A tyrosine, set beside a phenylalanine on a helix, marks the binding site on this BON domain-containing protein from Planctomycetota. The binder is a helical miniprotein of 75 residues.

Target sequence: MKKRAYPQRIDQKIATAASEILSRSSVSELRNLRVDESTSELTLSGSVGSFYHKQLAQESVRMIAGGLRVRNSVSVL

Starting binder: SKRAKKMAKKLLKLGKKVEKINDPKARKKIAREMISLLAEGKFSEEELGEILEETGMADKFEKIGKEIEEIEEQQ

All structures and effects here come from comparing computationally predicted interfaces, and none is measured. Each step makes substitutions in the working design, the best binder up to that point.

## Step 1: positions 32 and 35

The binder's second helix takes R to K at position 32 and I to V at position 35. R32 forms a salt bridge with target E59 near target R62, while I35 rests on target Q55, L56 and E59. Predicted binding is much weaker. V35 keeps the same partners, but K32 loses the bridge and stays near R62. Uncompensated repulsion or looser packing by valine may be responsible.

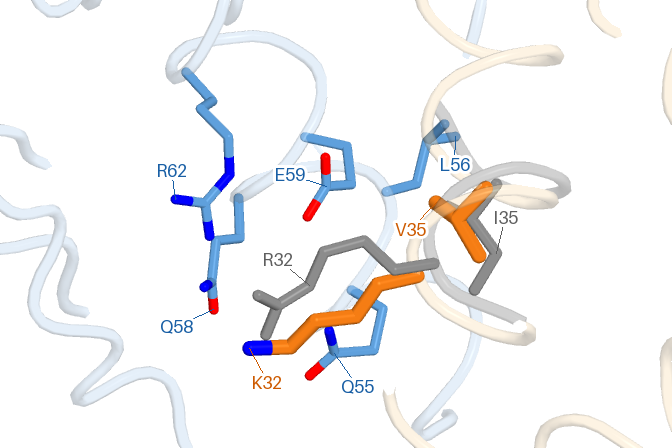
Binder R32K and I35V are shown with old side chains in gray, new ones in orange, and target Q55, L56, E59 and R62 in blue. The close-ups each come from a single predicted structure, whose polar contacts are dashed; some don't hold up in repeat predictions, and the text doesn't count them.

## Step 2: positions 48, 62 and 69

The substitutions are L to Y at position 48, E to L at 62 and E to A at 69. L48 grazes the target, E62 hydrogen-bonds to the backbone of target F51 and Y52, and E69 pairs with target K54. The variant badly underperforms in silico. It has no reliable placement, perhaps because leucine and alanine cannot replace those polar links.

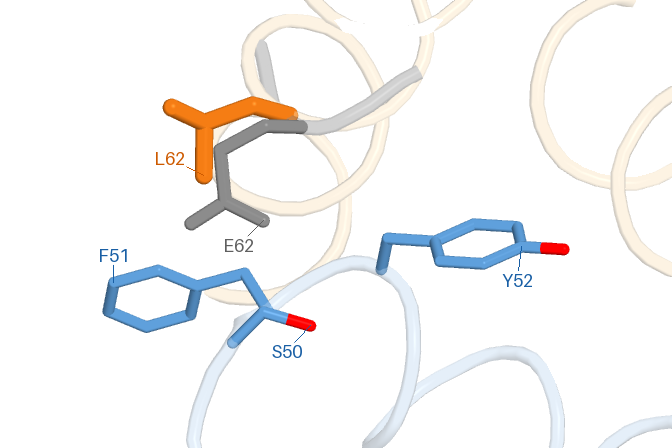
E62L is overlaid on the earlier pose beside target S50, F51 and Y52.

## Step 3: position 69

E to D at position 69 shortens a fourth-helix side chain that touches target F51 and pairs with target K54. Predicted binding is stronger, and D69 joins the working design. The contacts are unchanged and do not explain the gain, though aspartate may hold the salt bridge with less flexibility.

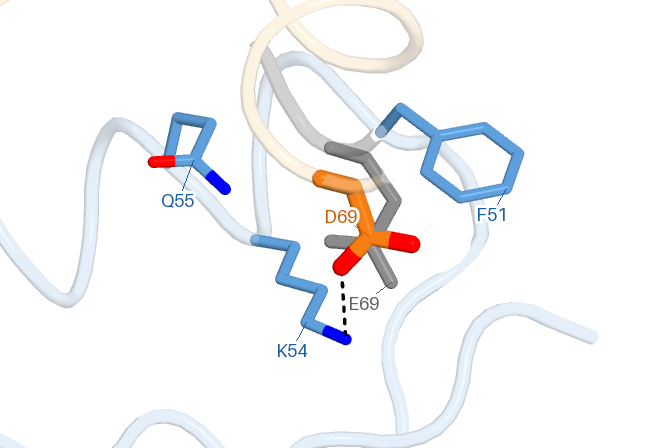
E69D is shown with target F51, K54 and Q55.

## Step 4: position 65

G to L at position 65 adds a side chain where the fourth helix skims target F51, Y52 and Q55. Predicted binding is about the same, so glycine stays. L65 presses against those residues and binder E73 gains a salt bridge to target K54, but binder L38 and F61 leave Y52. The gains and losses may cancel.

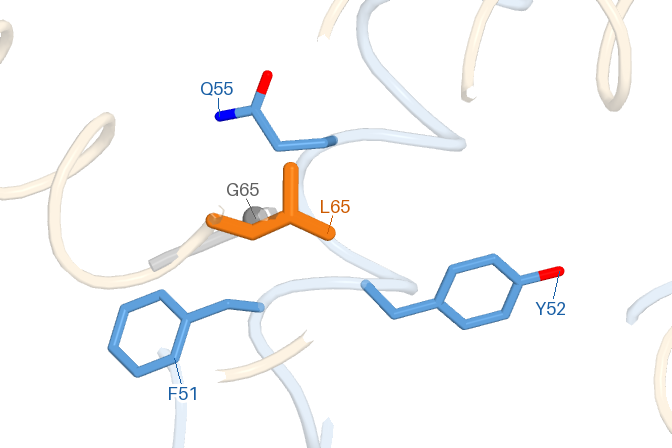
G65L is shown with target F51, Y52 and Q55.

## Step 5: position 45

E to K at position 45 reverses a third-helix charge lightly touching target S26, V27 and S28. The result is expected to be a much weaker binder. No dependable pose emerges, possibly because nearby target R31 repels the lysine.

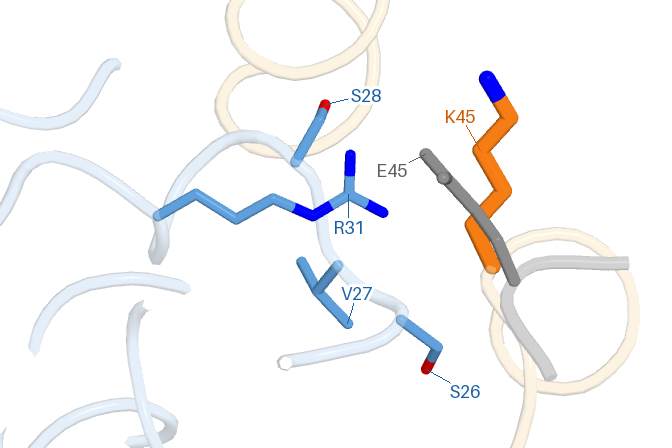
E45K is overlaid on the earlier pose near target S26, V27, S28 and R31.

## Step 6: position 66

K to W at position 66 replaces a lysine lying against target F51. This is predicted to be very harmful. W66 finds no stable contact, binder E62 loses its bond to target Y52, and binder R32 loses its salt bridge. The bulky ring may disturb the seating of the fourth helix.

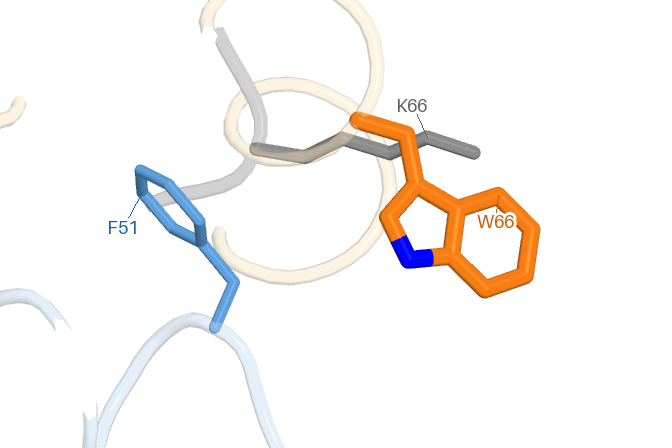
K66W is shown with target F51.

## Step 7: positions 38, 45 and 61

This step combines L to N at position 38, E to D at 45 and F to L at 61. L38 and F61 both contact target Y52, and E45 brushes target S26 to S28. Predicted binding is far weaker. The pose is uncertain, and reduced hydrophobic cover for Y52 is one possible cause.

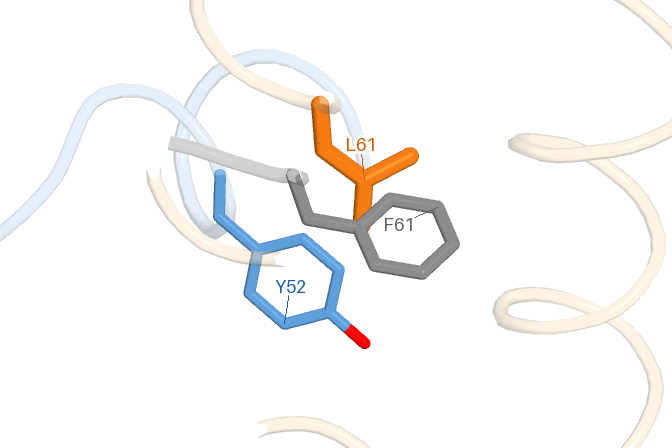
F61L is shown with target Y52.

## Step 8: positions 61 and 72

The fourth helix takes F to M at position 61 and E to D at position 72. F61 leans on target Y52, while E72 just reaches target Q55 and Q58. The pair outperforms the working design in silico and is carried forward. M61 still meets Y52, and D72 has no lasting contact. Flexible methionine may fit the ring better, but neither substitution is tested alone.

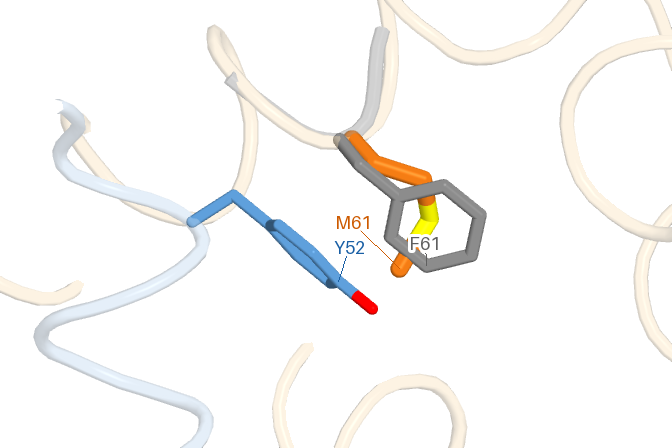
F61M is shown with target Y52.

## Step 9: position 75

Q to Y at position 75 alters the binder's last residue, which has no consistent target contact. Predicted binding is weaker. Y75 also stays clear, so the contacts leave this unexplained.

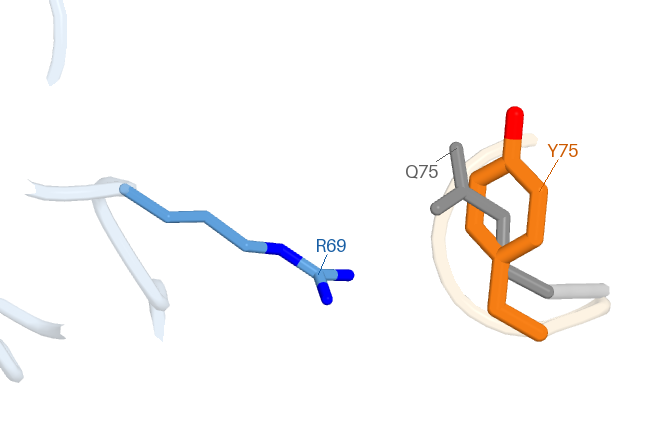
Q75Y is shown with target R69.

## Step 10: positions 43 and 48

F to W at position 43 comes with L to D at position 48. The loop backbone at F43 hydrogen-bonds to target S26, and L48 grazes target V27 and Y52. The variant is expected to be a far weaker binder. W43 loses that bond and only brushes Y52, D48 has no stable partner, and binder L52 leaves target Y52. A larger ring, or a charge in hydrophobic surroundings, may distort this edge.

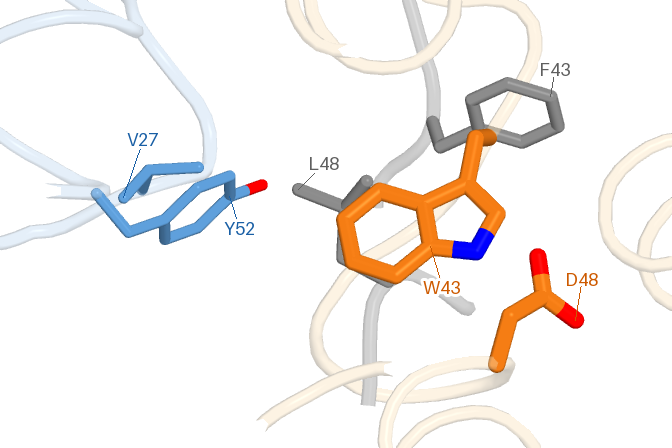
F43W and L48D are shown with target V27 and Y52.

## Step 11: position 35

I to F at position 35 enlarges the residue facing target Q55, L56 and E59. It is predicted to be helpful and enters the working design. F35 keeps Q55 and E59 and exchanges L56 for target Y52, which binder M61 no longer contacts. Aromatic packing against the tyrosine is the likely benefit.

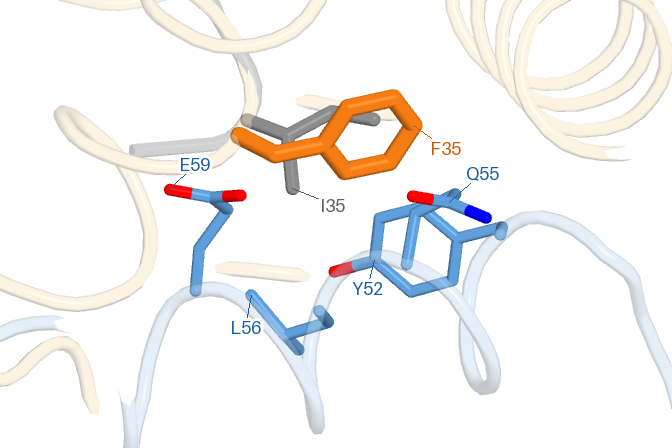
I35F is shown with target Y52, Q55, L56 and E59.

## Step 12: positions 35, 62 and 69

The substitutions are F to H at position 35, E to I at 62 and D to F at 69. The old residues engage, respectively, target Y52, the backbone of target F51 and Y52, and target K54. Predicted binding is much weaker. The binder adopts a different pose, with H35 hydrogen-bonding to Y52, I62 grazing target E59 and M63, and F69 on target L56. Losing both carboxylates may remove what sets its orientation.

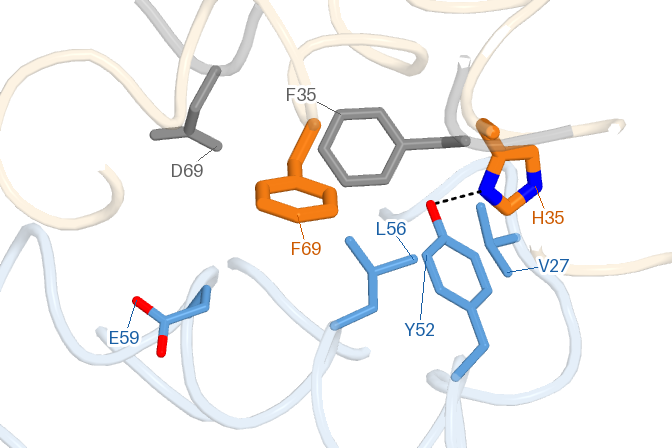
D69F and F35H are shown near target V27, Y52, L56 and E59, with the old binder overlaid on the new pose.

## Step 13: positions 32, 35 and 69

R to H at position 32 accompanies F to L at 35 and D to K at 69. R32 pairs with target E59, F35 meets target Y52, and D69 pairs with target K54. The combination is predicted to be very harmful. It cannot be placed reliably. Repulsion between K69 and K54 is plausible, though the other substitutions may contribute.

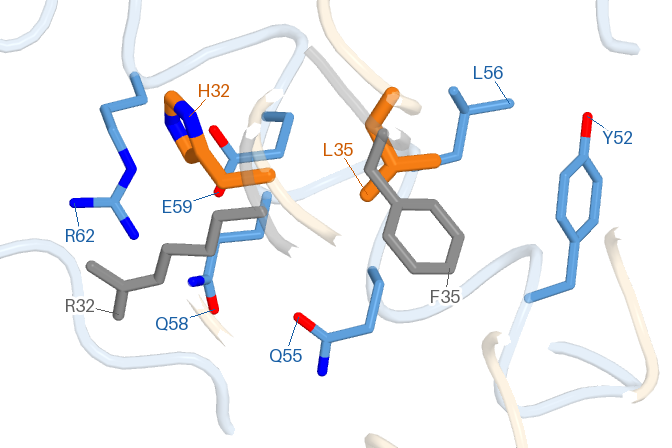
F35L and R32H are overlaid on the earlier pose near target Y52, Q55, E59 and R62.

## Step 14: position 49

G to A at position 49 adds a methyl group at a third-helix site with no regular target contact. It is predicted to be harmless but brings no gain, so it is not kept. A49 likewise stays off the target, which probably explains the indifference.

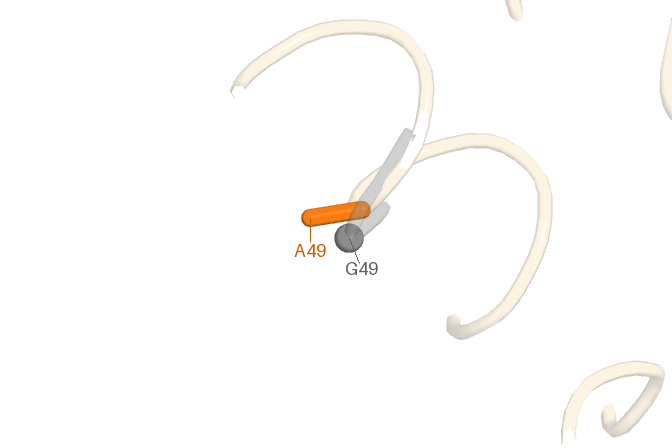
G49A is shown with no target residue close enough to draw.

## Step 15: position 40

E to S at position 40 trims a second-helix residue lying against target M63. Predicted binding is essentially unchanged, and E40 remains. S40 scarcely reaches M63, suggesting that this contact contributes little.

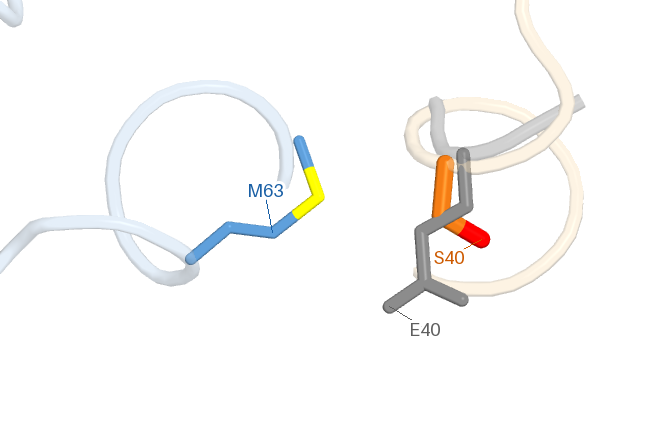
E40S is shown with target M63.

## Step 16: positions 31, 32 and 42

This step makes A to G at position 31, R to V at 32 and K to G at 42. Only R32 steadily engages the target, pairing with its E59 close to its R62. The variant is expected to be a stronger binder and becomes the working design. V32 only grazes E59 and neither glycine makes stable contact, but binder E45 gains hydrogen bonds to target S26 and S28. Relief of repulsion from R62, or a more pliable loop at G42, may outweigh the lost salt bridge.

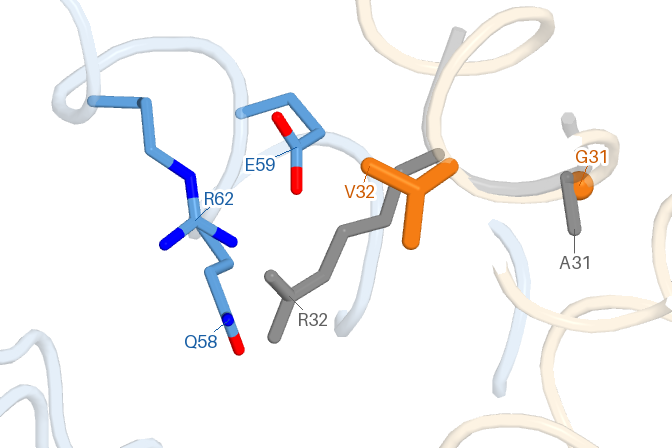
R32V and A31G are shown with target Q58, E59 and R62.

## Step 17: positions 35, 62 and 69

F to M at position 35 joins E to H at 62 and D to Y at 69. F35 lies on target Y52, Q55 and E59, E62 bonds to the target backbone, and D69 pairs with target K54. The variant underperforms in silico. M35 keeps the same partners, and H62 and Y69 touch target F51, but the backbone bonds and salt bridge disappear, as do the hydrogen bonds of binder E45. Packing seems unable to replace these polar links.

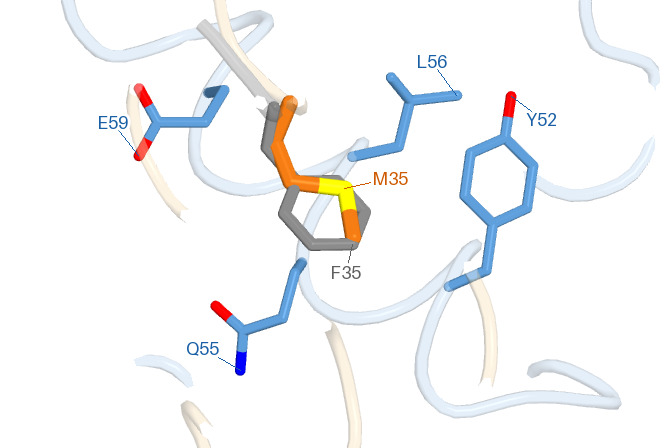
F35M is shown with target Y52, Q55, L56 and E59.

## Step 18: position 65

G to L at position 65 returns, with the glycine now skimming target F51 and Q55. Predicted binding is far weaker. No trustworthy pose is found, although leucine is tolerated in step 4. Binder F35 may now occupy the room it needs near target Y52 and Q55, though other positions have changed too.

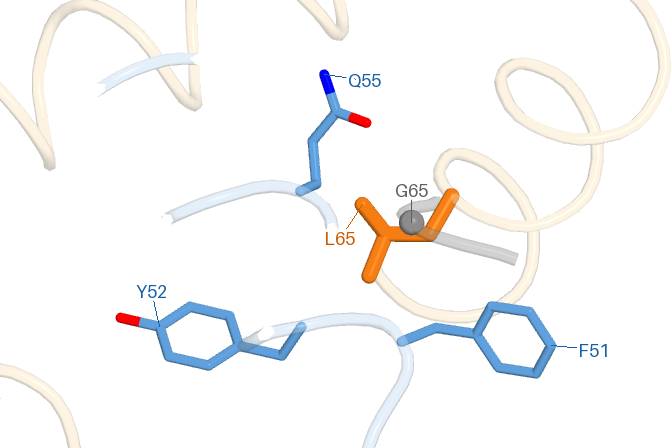
G65L is shown with target F51, Y52 and Q55.

## Step 19: positions 35, 36 and 65

The substitutions are F to V at position 35, S to E at 36 and G to L at 65. F35 contacts target Y52, Q55 and E59, S36 brushes E59, and G65 skims target F51 and Q55. The variant heavily underperforms in silico. In a shifted pose, L65 reaches Y52, V35 loses it, and E36 sits near the like-charged E59. Valine may make room for leucine, but repulsion and the missing ring probably cost more.

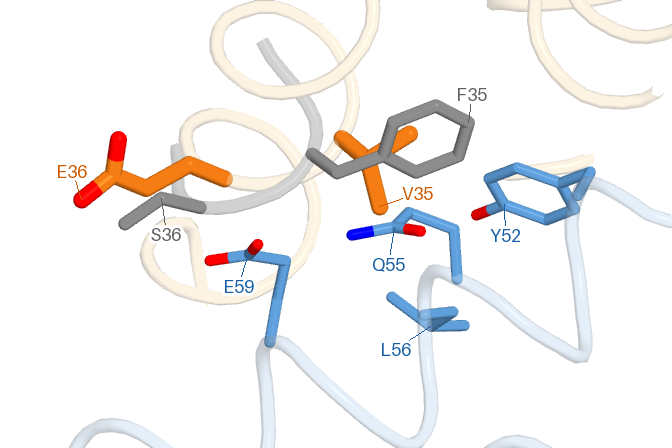
F35V and S36E are shown with target Y52, Q55, L56 and E59.

## The final design

The best design is that of step 16, with predicted binding far stronger than at the start and a confidently modelled interface. It carries G31, V32, F35, G42, M61, D69 and D72.

Final binder: SKRAKKMAKKLLKLGKKVEKINDPKARKKIGVEMFSLLAEGGFSEEELGEILEETGMADKMEKIGKEIDEIDEQQ

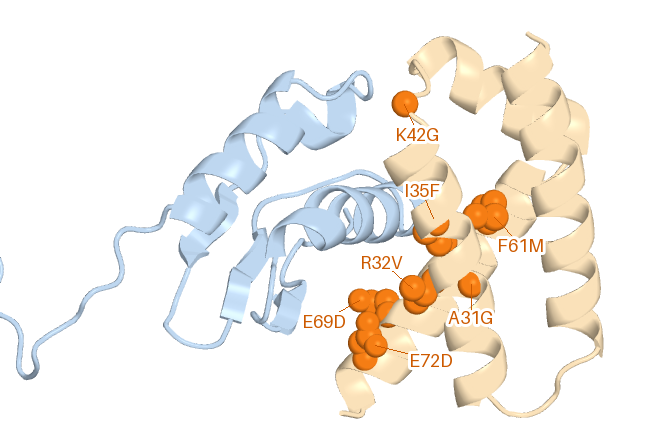
The final complex shows the target in pale blue and the binder in pale orange, with side chains that differ from the start as orange spheres.

## What this target wants

The predictions favor hydrophobic packing around target Y52, with phenylalanine at binder position 35 and support from binder L52. Acidic binder residues flank this patch: E62 bonds to the backbone of target F51 and Y52, D69 pairs with target K54 and is preferred to glutamate, and E45 engages target S26 to S28. Binder K66 lies along target F51, while binder A39 and I68 add contacts that no substitution tests. Binder position 40 tolerates serine, and a salt bridge from position 32 appears dispensable.

The predictions disfavor lysine at binder position 45, tryptophan at 66, and leucine in place of G65 in the final design. On the less direct evidence of combined substitutions, they also argue against removing the acids at 62 and 69, shrinking position 35 to valine, or placing an acid at 36 or 48.